# Reading the interface between a minibinder and ribosomal protein L30e

Our starting design is a 64-residue minibinder that lays two helices against a mostly helical surface of its target, the 50S ribosomal protein L30e from Candidatus Altarchaeales.

Target sequence: MDLKTALSVCVKTGKTYSGLKETMRALLMGNPKKIIISKDCKDKDRIEYYCKLSGTDYATVNLSSLTLGEYCGKPFPISSLTIINPGDSNISDIKE

Starting design: SHALFQKLLGWLRDFKELAKETAKTKSEEERRTMHRNNARMIEKIIKGHNASPERQAEARAVLQ

Here is the predicted structure of the unmutated complex.
Amino acid sequence: MDLKTALSVCVKTGKTYSGLKETMRALLMGNPKKIIISKDCKDKDRIEYYCKLSGTDYATVNLSSLTLGEYCGKPFPISSLTIINPGDSNISDIKE
Amino acid sequence: SHALFQKLLGWLRDFKELAKETAKTKSEEERRTMHRNNARMIEKIIKGHNASPERQAEARAVLQ
Repeated sequence: MDLKTALSVCVKTGKTYSGLKETMRALLMGNPKKIIISKDCKDKDRIEYYCKLSGTDYATVNLSSLTLGEYCGKPFPISSLTIINPGDSNISDIKE
Repeated sequence: SHALFQKLLGWLRDFKELAKETAKTKSEEERRTMHRNNARMIEKIIKGHNASPERQAEARAVLQ
């Protein structure tokens, strides 16, 4: 499953949140399965560091926030996508 | 380095402020979980930077 399809299936069949605040809240609660970070995310280093500290899986993908939002089926850019449940997707296996 | 340590503490202070805002809508057990997770992250920073006692106290004060 390619990244575009994996993101679409994840959002449709799983549970996700978009945005920095929602990513931070999920990290506080300790429940994210994976965080997807756009290449142009202004807070990339900060989110990556929190993931490392909390032991949360993450991937910084070679997608702009505009393209990440599009792949998630949203009319707005997404710089940080929080995956609580990947649903039927294989997004947990995607490294890029 | 001292500059990197101060940057990380700043991020944790922002994290703590978000935790306070979020806690207003969370149960006591959920608040306890958030506090525990934040404390765990602070201890990892202390350990990973071989923090002096002064830096350790500074980092732990973020939990207040």

On the binder's first helix, L8, W11 and D14 face the target stretch from D45 to Y50, while F15, L18, A19, E21 and T22 face the stretch from K21 to L28. The second helix runs from the target's L28 and M29 across to its Y49 and L53.

Each variant is compared with the template, meaning the best design so far. All structures and outcomes here are computed from predictions of the binding interface, and none is measured.

## D14E

Problem: Would D14E help or hurt the predicted interaction with the target?

Solution: Neither, really. The binder's D14, on the first helix, forms a salt bridge with the target's R46, and glutamate does the same. The longer side chain keeps its negative charge, which seems to be enough. Elsewhere, binder E21 loses its salt bridge to target K21. The template keeps D14.

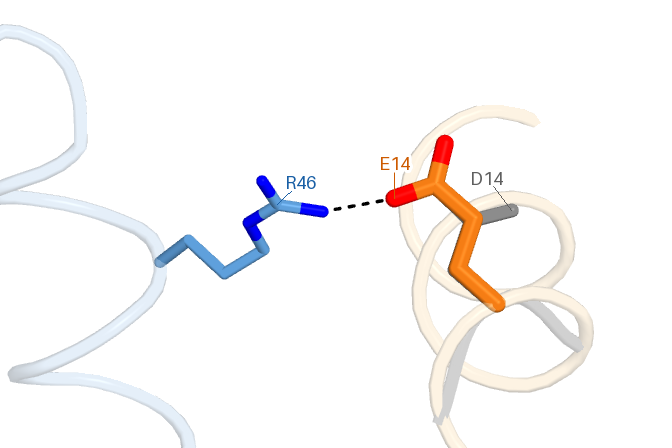
D14E beside target R46, with the old side chain in gray, the new one in orange and the target residue in blue. Dashes in these pictures mark polar contacts in a single prediction; the description keeps to bonds found in a majority of the models.

## F15E

Problem: Tell me whether the F15E variant gains or loses predicted affinity.

Solution: It is predicted to lose affinity. The binder's F15, on the first helix, rests among the target's M24, L27, L28 and Y50. With glutamate there, no reliable bound arrangement emerges. A likely reason is the cost of taking a charge out of water and placing it among nonpolar side chains. F15 stays.

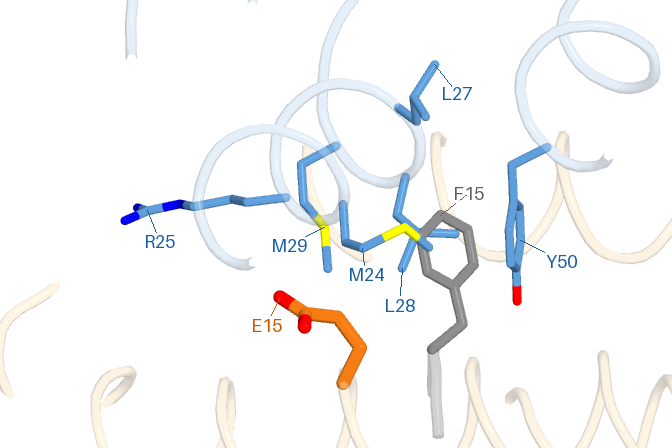
F15E with target M24, R25, L27, L28, M29 and Y50.

## M34E

Problem: M34E would impair modelled recognition of the target. True?

Solution: True, recognition is predicted to suffer. On the binder's second helix, M34 lies against the target's L28 and M29. The glutamate variant cannot be placed with confidence, so we can only infer that a carboxylate is a poor partner for these two hydrophobic residues. We keep M34.

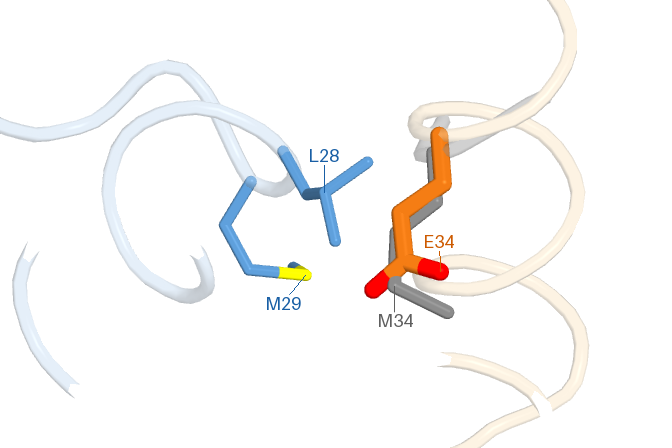
M34E laid onto the template's pose, with target L28 and M29.

## W11F

Problem: Should we expect W11F to help or hurt the interaction?

Solution: Hurt, by prediction. The binder's W11 spreads from the first helix over the target's D45, R46, Y49 and Y50, and also makes a backbone hydrogen bond to Y50. Phenylalanine leaves the binding geometry uncertain. Being aromatic is apparently insufficient, and the broader indole ring may be needed to cover this patch. W11 remains.

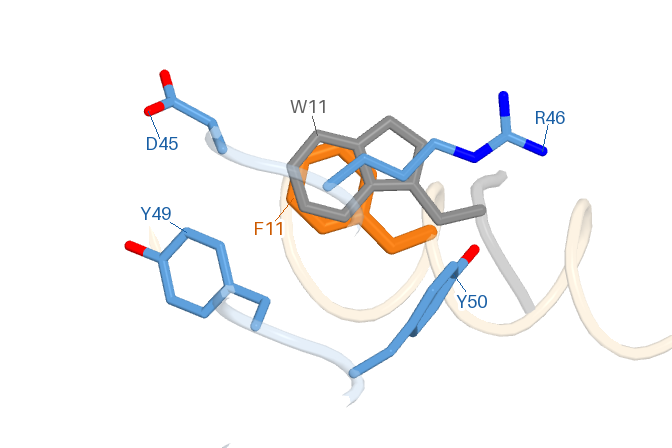
W11F with target D45, R46, Y49 and Y50.

## D14I

Problem: Does the D14I variant gain or lose computed affinity?

Solution: It loses computed affinity. Isoleucine cannot replace aspartate's salt bridge to the target's R46, and the variant has no dependable placement. Since glutamate is tolerated here, the missing charge is a plausible cause, although isoleucine's branched shape could also matter. The template is unchanged.

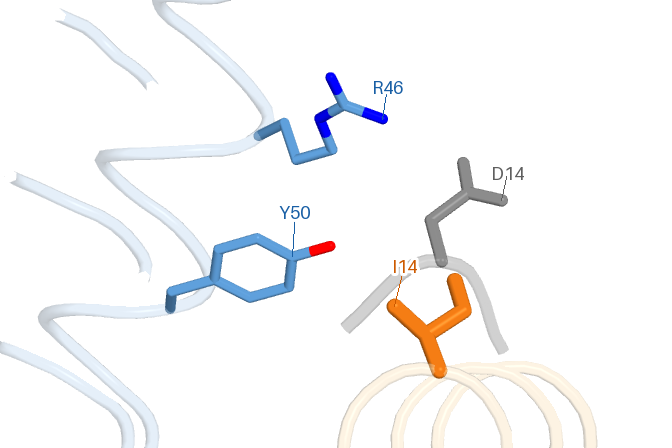
D14I with target R46 and Y50.

## L18K

Problem: Suppose I claim that L18K would impair recognition. Does the prediction agree?

Solution: It does; predicted recognition is impaired. The binder's L18, on the first helix, touches the target's K21, M24, R25 and L28. Lysine gives no trustworthy picture of the complex. It would bring a positive charge to neighbours that are either nonpolar or already positive, which probably explains the loss. We set it aside.

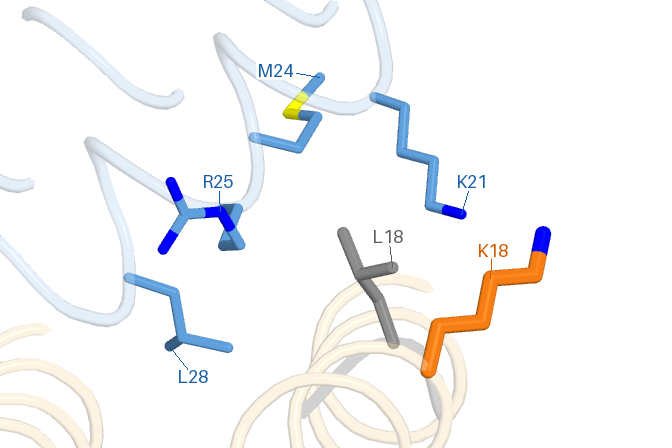
L18K with target K21, M24, R25 and L28.

## L18V

Problem: Would L18V help or hurt the modelled interaction?

Solution: Help. Valine keeps leucine's contacts with the target's M24, R25 and L28 and gives up the one with K21. A compact hydrophobic side chain may fit more comfortably here, though the contacts alone do not explain the gain. L18V enters the template.

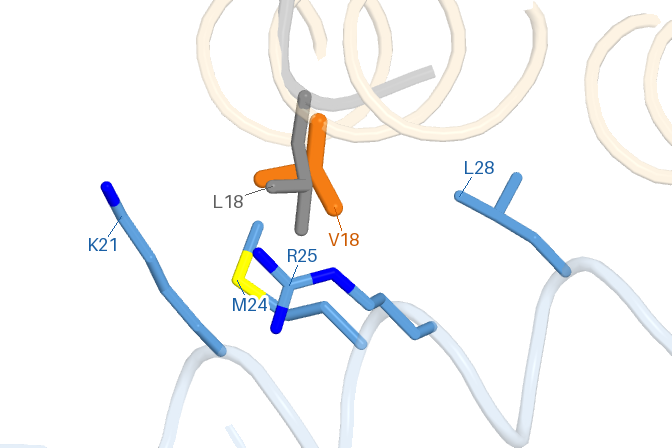
L18V with target K21, M24, R25 and L28.

## F15N

Problem: Tell me which way predicted affinity moves, if at all, with F15N.

Solution: Predicted affinity falls sharply. Phenylalanine covers the target's M24, L27, L28 and Y50, whereas the asparagine variant finds no convincing position on the target. Asparagine is neutral, so charge cannot be the only hazard here. Its small, polar side chain is probably a poor match for this greasy surface. The template retains F15.

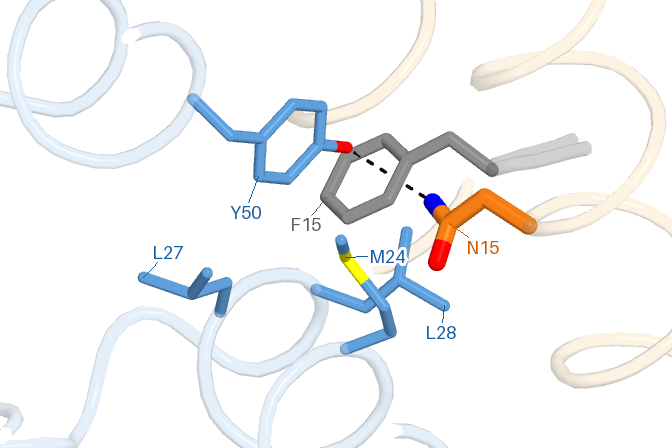
F15N with target M24, L27, L28 and Y50.

## F15K

Problem: F15K would impair recognition of the target. True or false?

Solution: True, and the predicted loss is large. The ring's contacts with target M24, L27, L28 and Y50 give way to an uncertain complex. Lysine has a long hydrocarbon stem, but that presumably cannot pay for burying its charged tip. This substitution is also left behind.

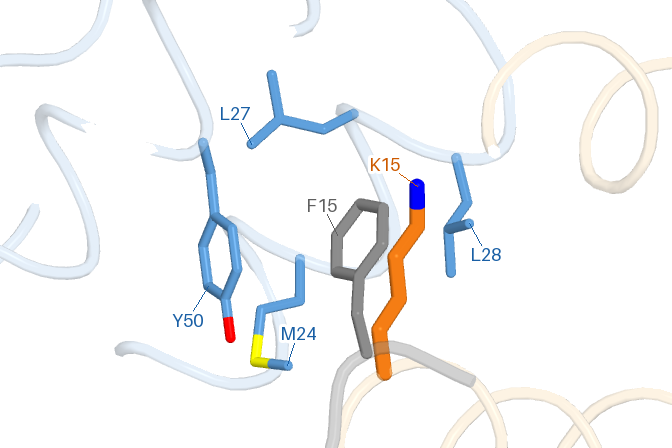
F15K laid onto the template's pose, with target M24, L27, L28 and Y50.

## I45F

Problem: Does I45F help or hurt the computed interaction?

Solution: It helps greatly in the prediction. On the binder's second helix, I45 touches the target's Y49 and L53, while F45 touches only Y49. Meanwhile binder M41 picks up target Y50, and binder V18 loses target R25. An aromatic ring may be a better partner for the tyrosine, or may settle the neighbouring side chains more snugly. The template now carries L18V/I45F.

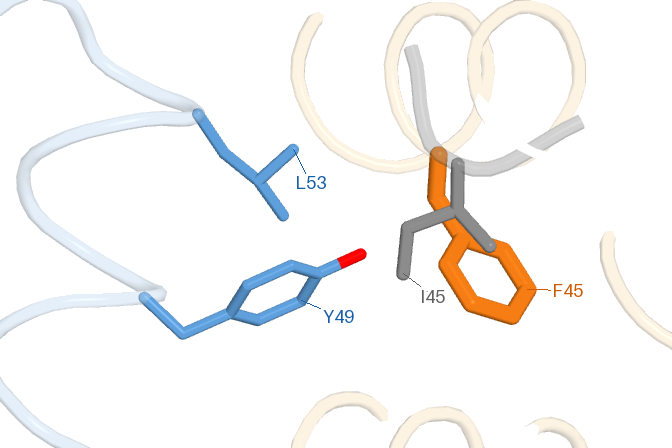
I45F with target Y49 and L53.

## F15L

Problem: Is the F15L variant expected to gain or lose affinity?

Solution: It is expected to gain affinity. Leucine holds on to the target's M24, L28 and Y50 but no longer reaches L27, and binder F45 now meets target L53. Unlike the polar replacements, leucine keeps this site hydrophobic, and its smaller bulk may let the surrounding interface close up. The template becomes F15L/L18V/I45F.

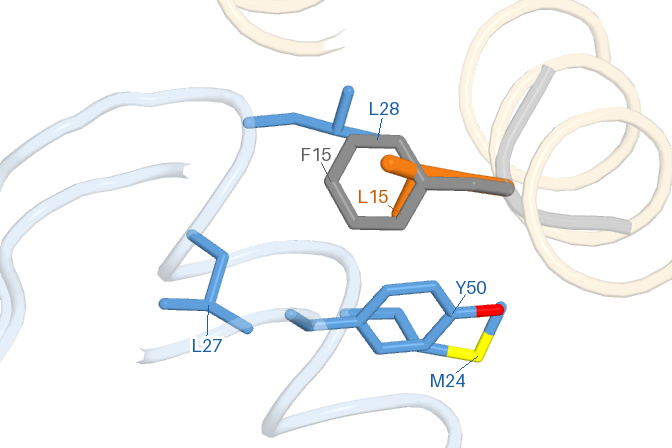
F15L with target M24, L27, L28 and Y50.

## L15M

Problem: L15M would impair predicted recognition. Is that true?

Solution: Not true; predicted recognition stays about steady. Methionine keeps the contacts with target M24, L28 and Y50 and recovers L27, while binder M41 loses target Y50. These changes may offset each other, and either nonpolar side chain seems to suit the site. We continue with L15.

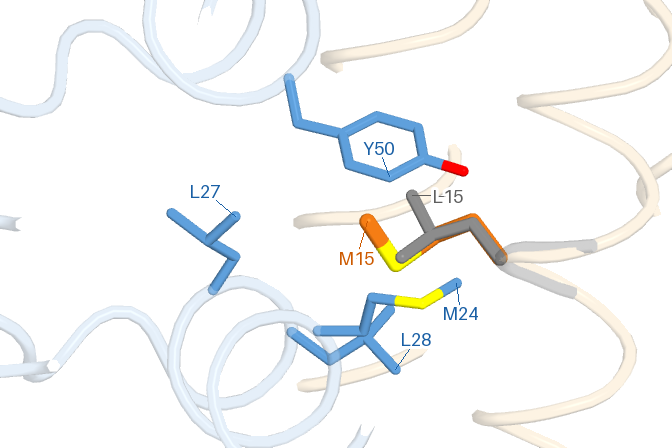
L15M with target M24, L27, L28 and Y50.

## E21A

Problem: Would E21A help or hurt the predicted interaction?

Solution: Neither, to speak of. In this template, E21 on the binder's first helix forms a salt bridge with the target's K21. Alanine makes no lasting contact with the target. Ion pairs can contribute little when water competes for both charges, which may be the case here. E21 stays.

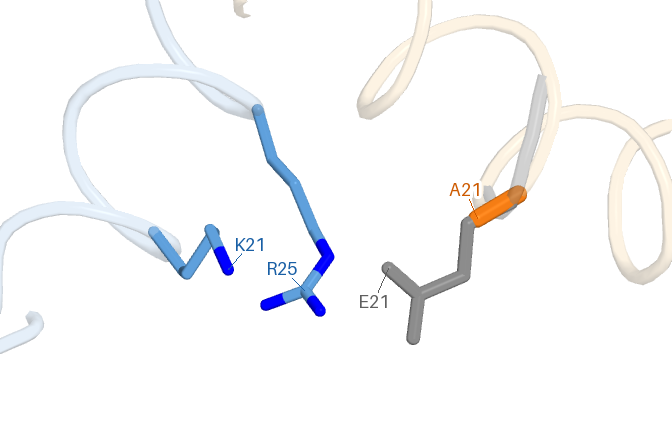
E21A with target K21 and R25.

## W11E

Problem: Tell me whether W11E raises or lowers modelled affinity.

Solution: It lowers modelled affinity a great deal. Tryptophan spans the target's D45, R46, Y49 and Y50, and with glutamate the binding mode is unresolved. You might imagine a salt bridge to R46, but glutamate also brings its charge near D45 and offers little surface to the tyrosines. Together with W11F, this suggests that the large ring matters. We keep W11.

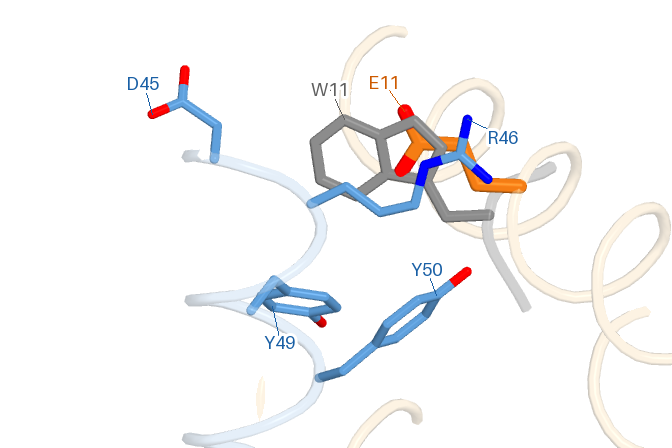
W11E laid onto the template's pose, with target D45, R46, Y49 and Y50.

## L15A

Problem: Consider the statement that L15A would impair recognition. Does it hold?

Solution: It holds; computed recognition is impaired. Leucine reaches the target's M24, L28 and Y50, but alanine reaches only Y50. Binder F45 also loses target L53, although binder D14 gains packing against target R46. A methyl group is nonpolar but appears too small to fill the space. L15 remains.

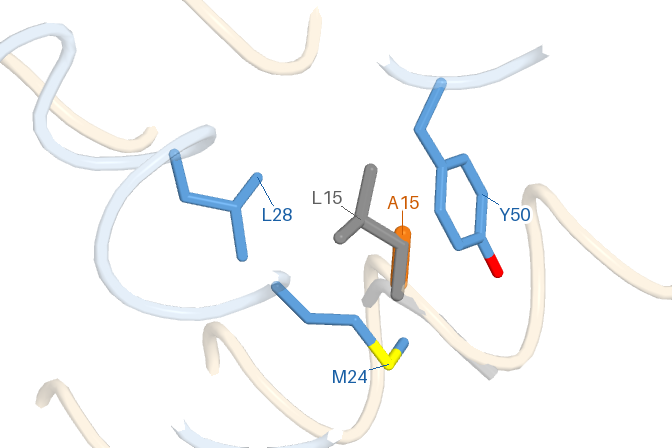
L15A with target M24, L28 and Y50.

## T22Q

Problem: Should T22Q help or hurt the modelled interaction?

Solution: Neither, really. T22, on the binder's first helix, leans on the target's R25 and hydrogen bonds to it. Glutamine keeps the packing without the hydrogen bond, suggesting that this bond adds little on balance. The template keeps T22.

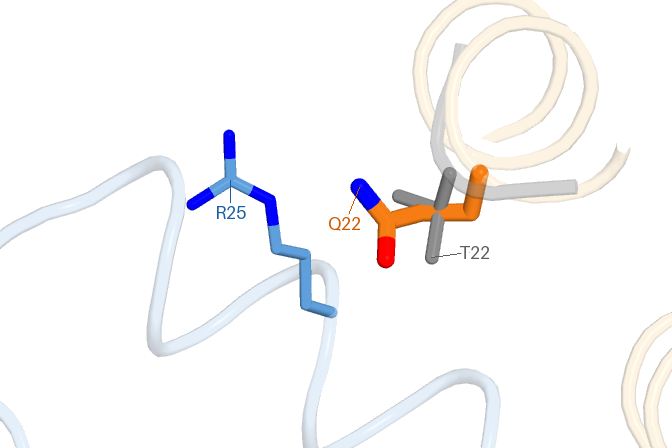
T22Q with target R25.

## T33M

Problem: Does the T33M variant gain or lose predicted affinity?

Solution: Neither; predicted affinity is about the same. T33, on the binder's second helix, only grazes the target's L28 and M29, and methionine does no more. Extra hydrophobic surface presumably earns nothing unless it engages the target. T33 stays.

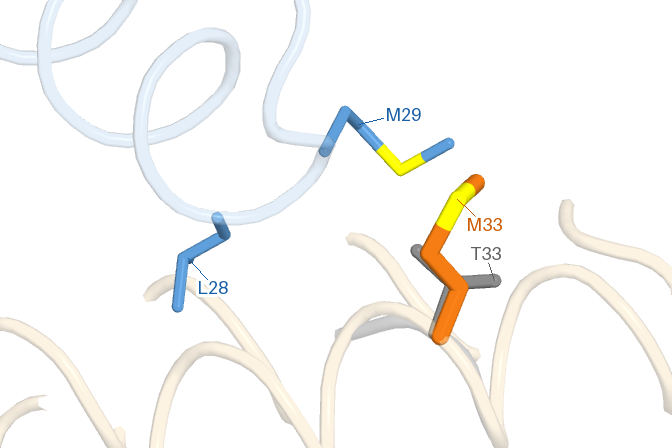
T33M with target L28 and M29.

## E21Q

Problem: E21Q would impair recognition of the target. True?

Solution: Not true; recognition is predicted to stay roughly level. Glutamine resembles glutamate in size but lacks its charge, so the salt bridge to target K21 disappears and no consistent contact replaces it. As with E21A, that bridge seems dispensable. The template is unchanged.

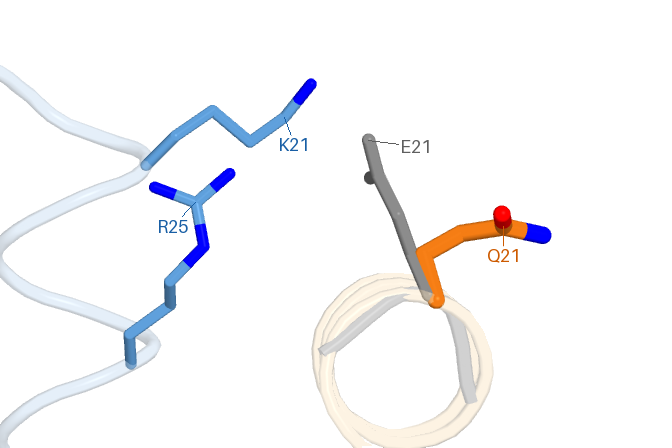
E21Q with target K21 and R25.

## F15L/L18V/I45F

The best design overall carries F15L/L18V/I45F. It is predicted to be far better than the starting design, and its interface is modelled with confidence.

Final design: SHALFQKLLGWLRDLKEVAKETAKTKSEEERRTMHRNNARMIEKFIKGHNASPERQAEARAVLQ

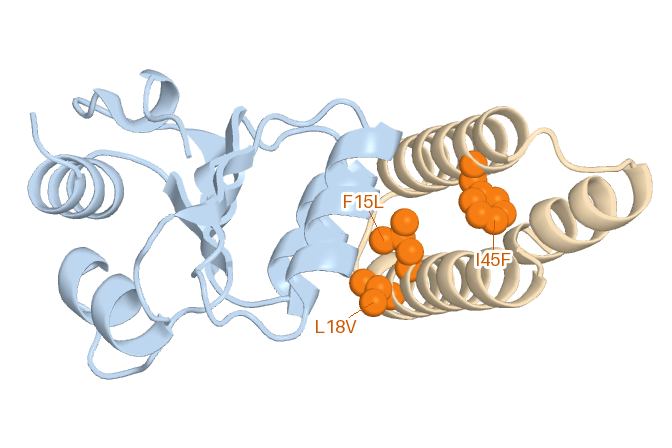
The whole final complex, with the target in pale blue, the binder in pale orange and the side chains of F15L/L18V/I45F as orange spheres.

So what does this target want from a binder? The predictions favor a well-fitted hydrophobic face against the target's M24, L28, M29, Y49, Y50 and L53. On the binder's first helix, that means tryptophan at 11, leucine or methionine at 15, and compact valine at 18. On the second, it means keeping methionine at 34 and placing phenylalanine at 45, the substitution with the largest predicted gain.

Among the binder's polar positions, the predictions favor aspartate or glutamate at 14, opposite the target's R46, and are indifferent to the substitutions tried at 21, 22 and 33. They argue against charged side chains at 11, 15, 18 and 34, a smaller ring at 11, and a polar or very small side chain at 15.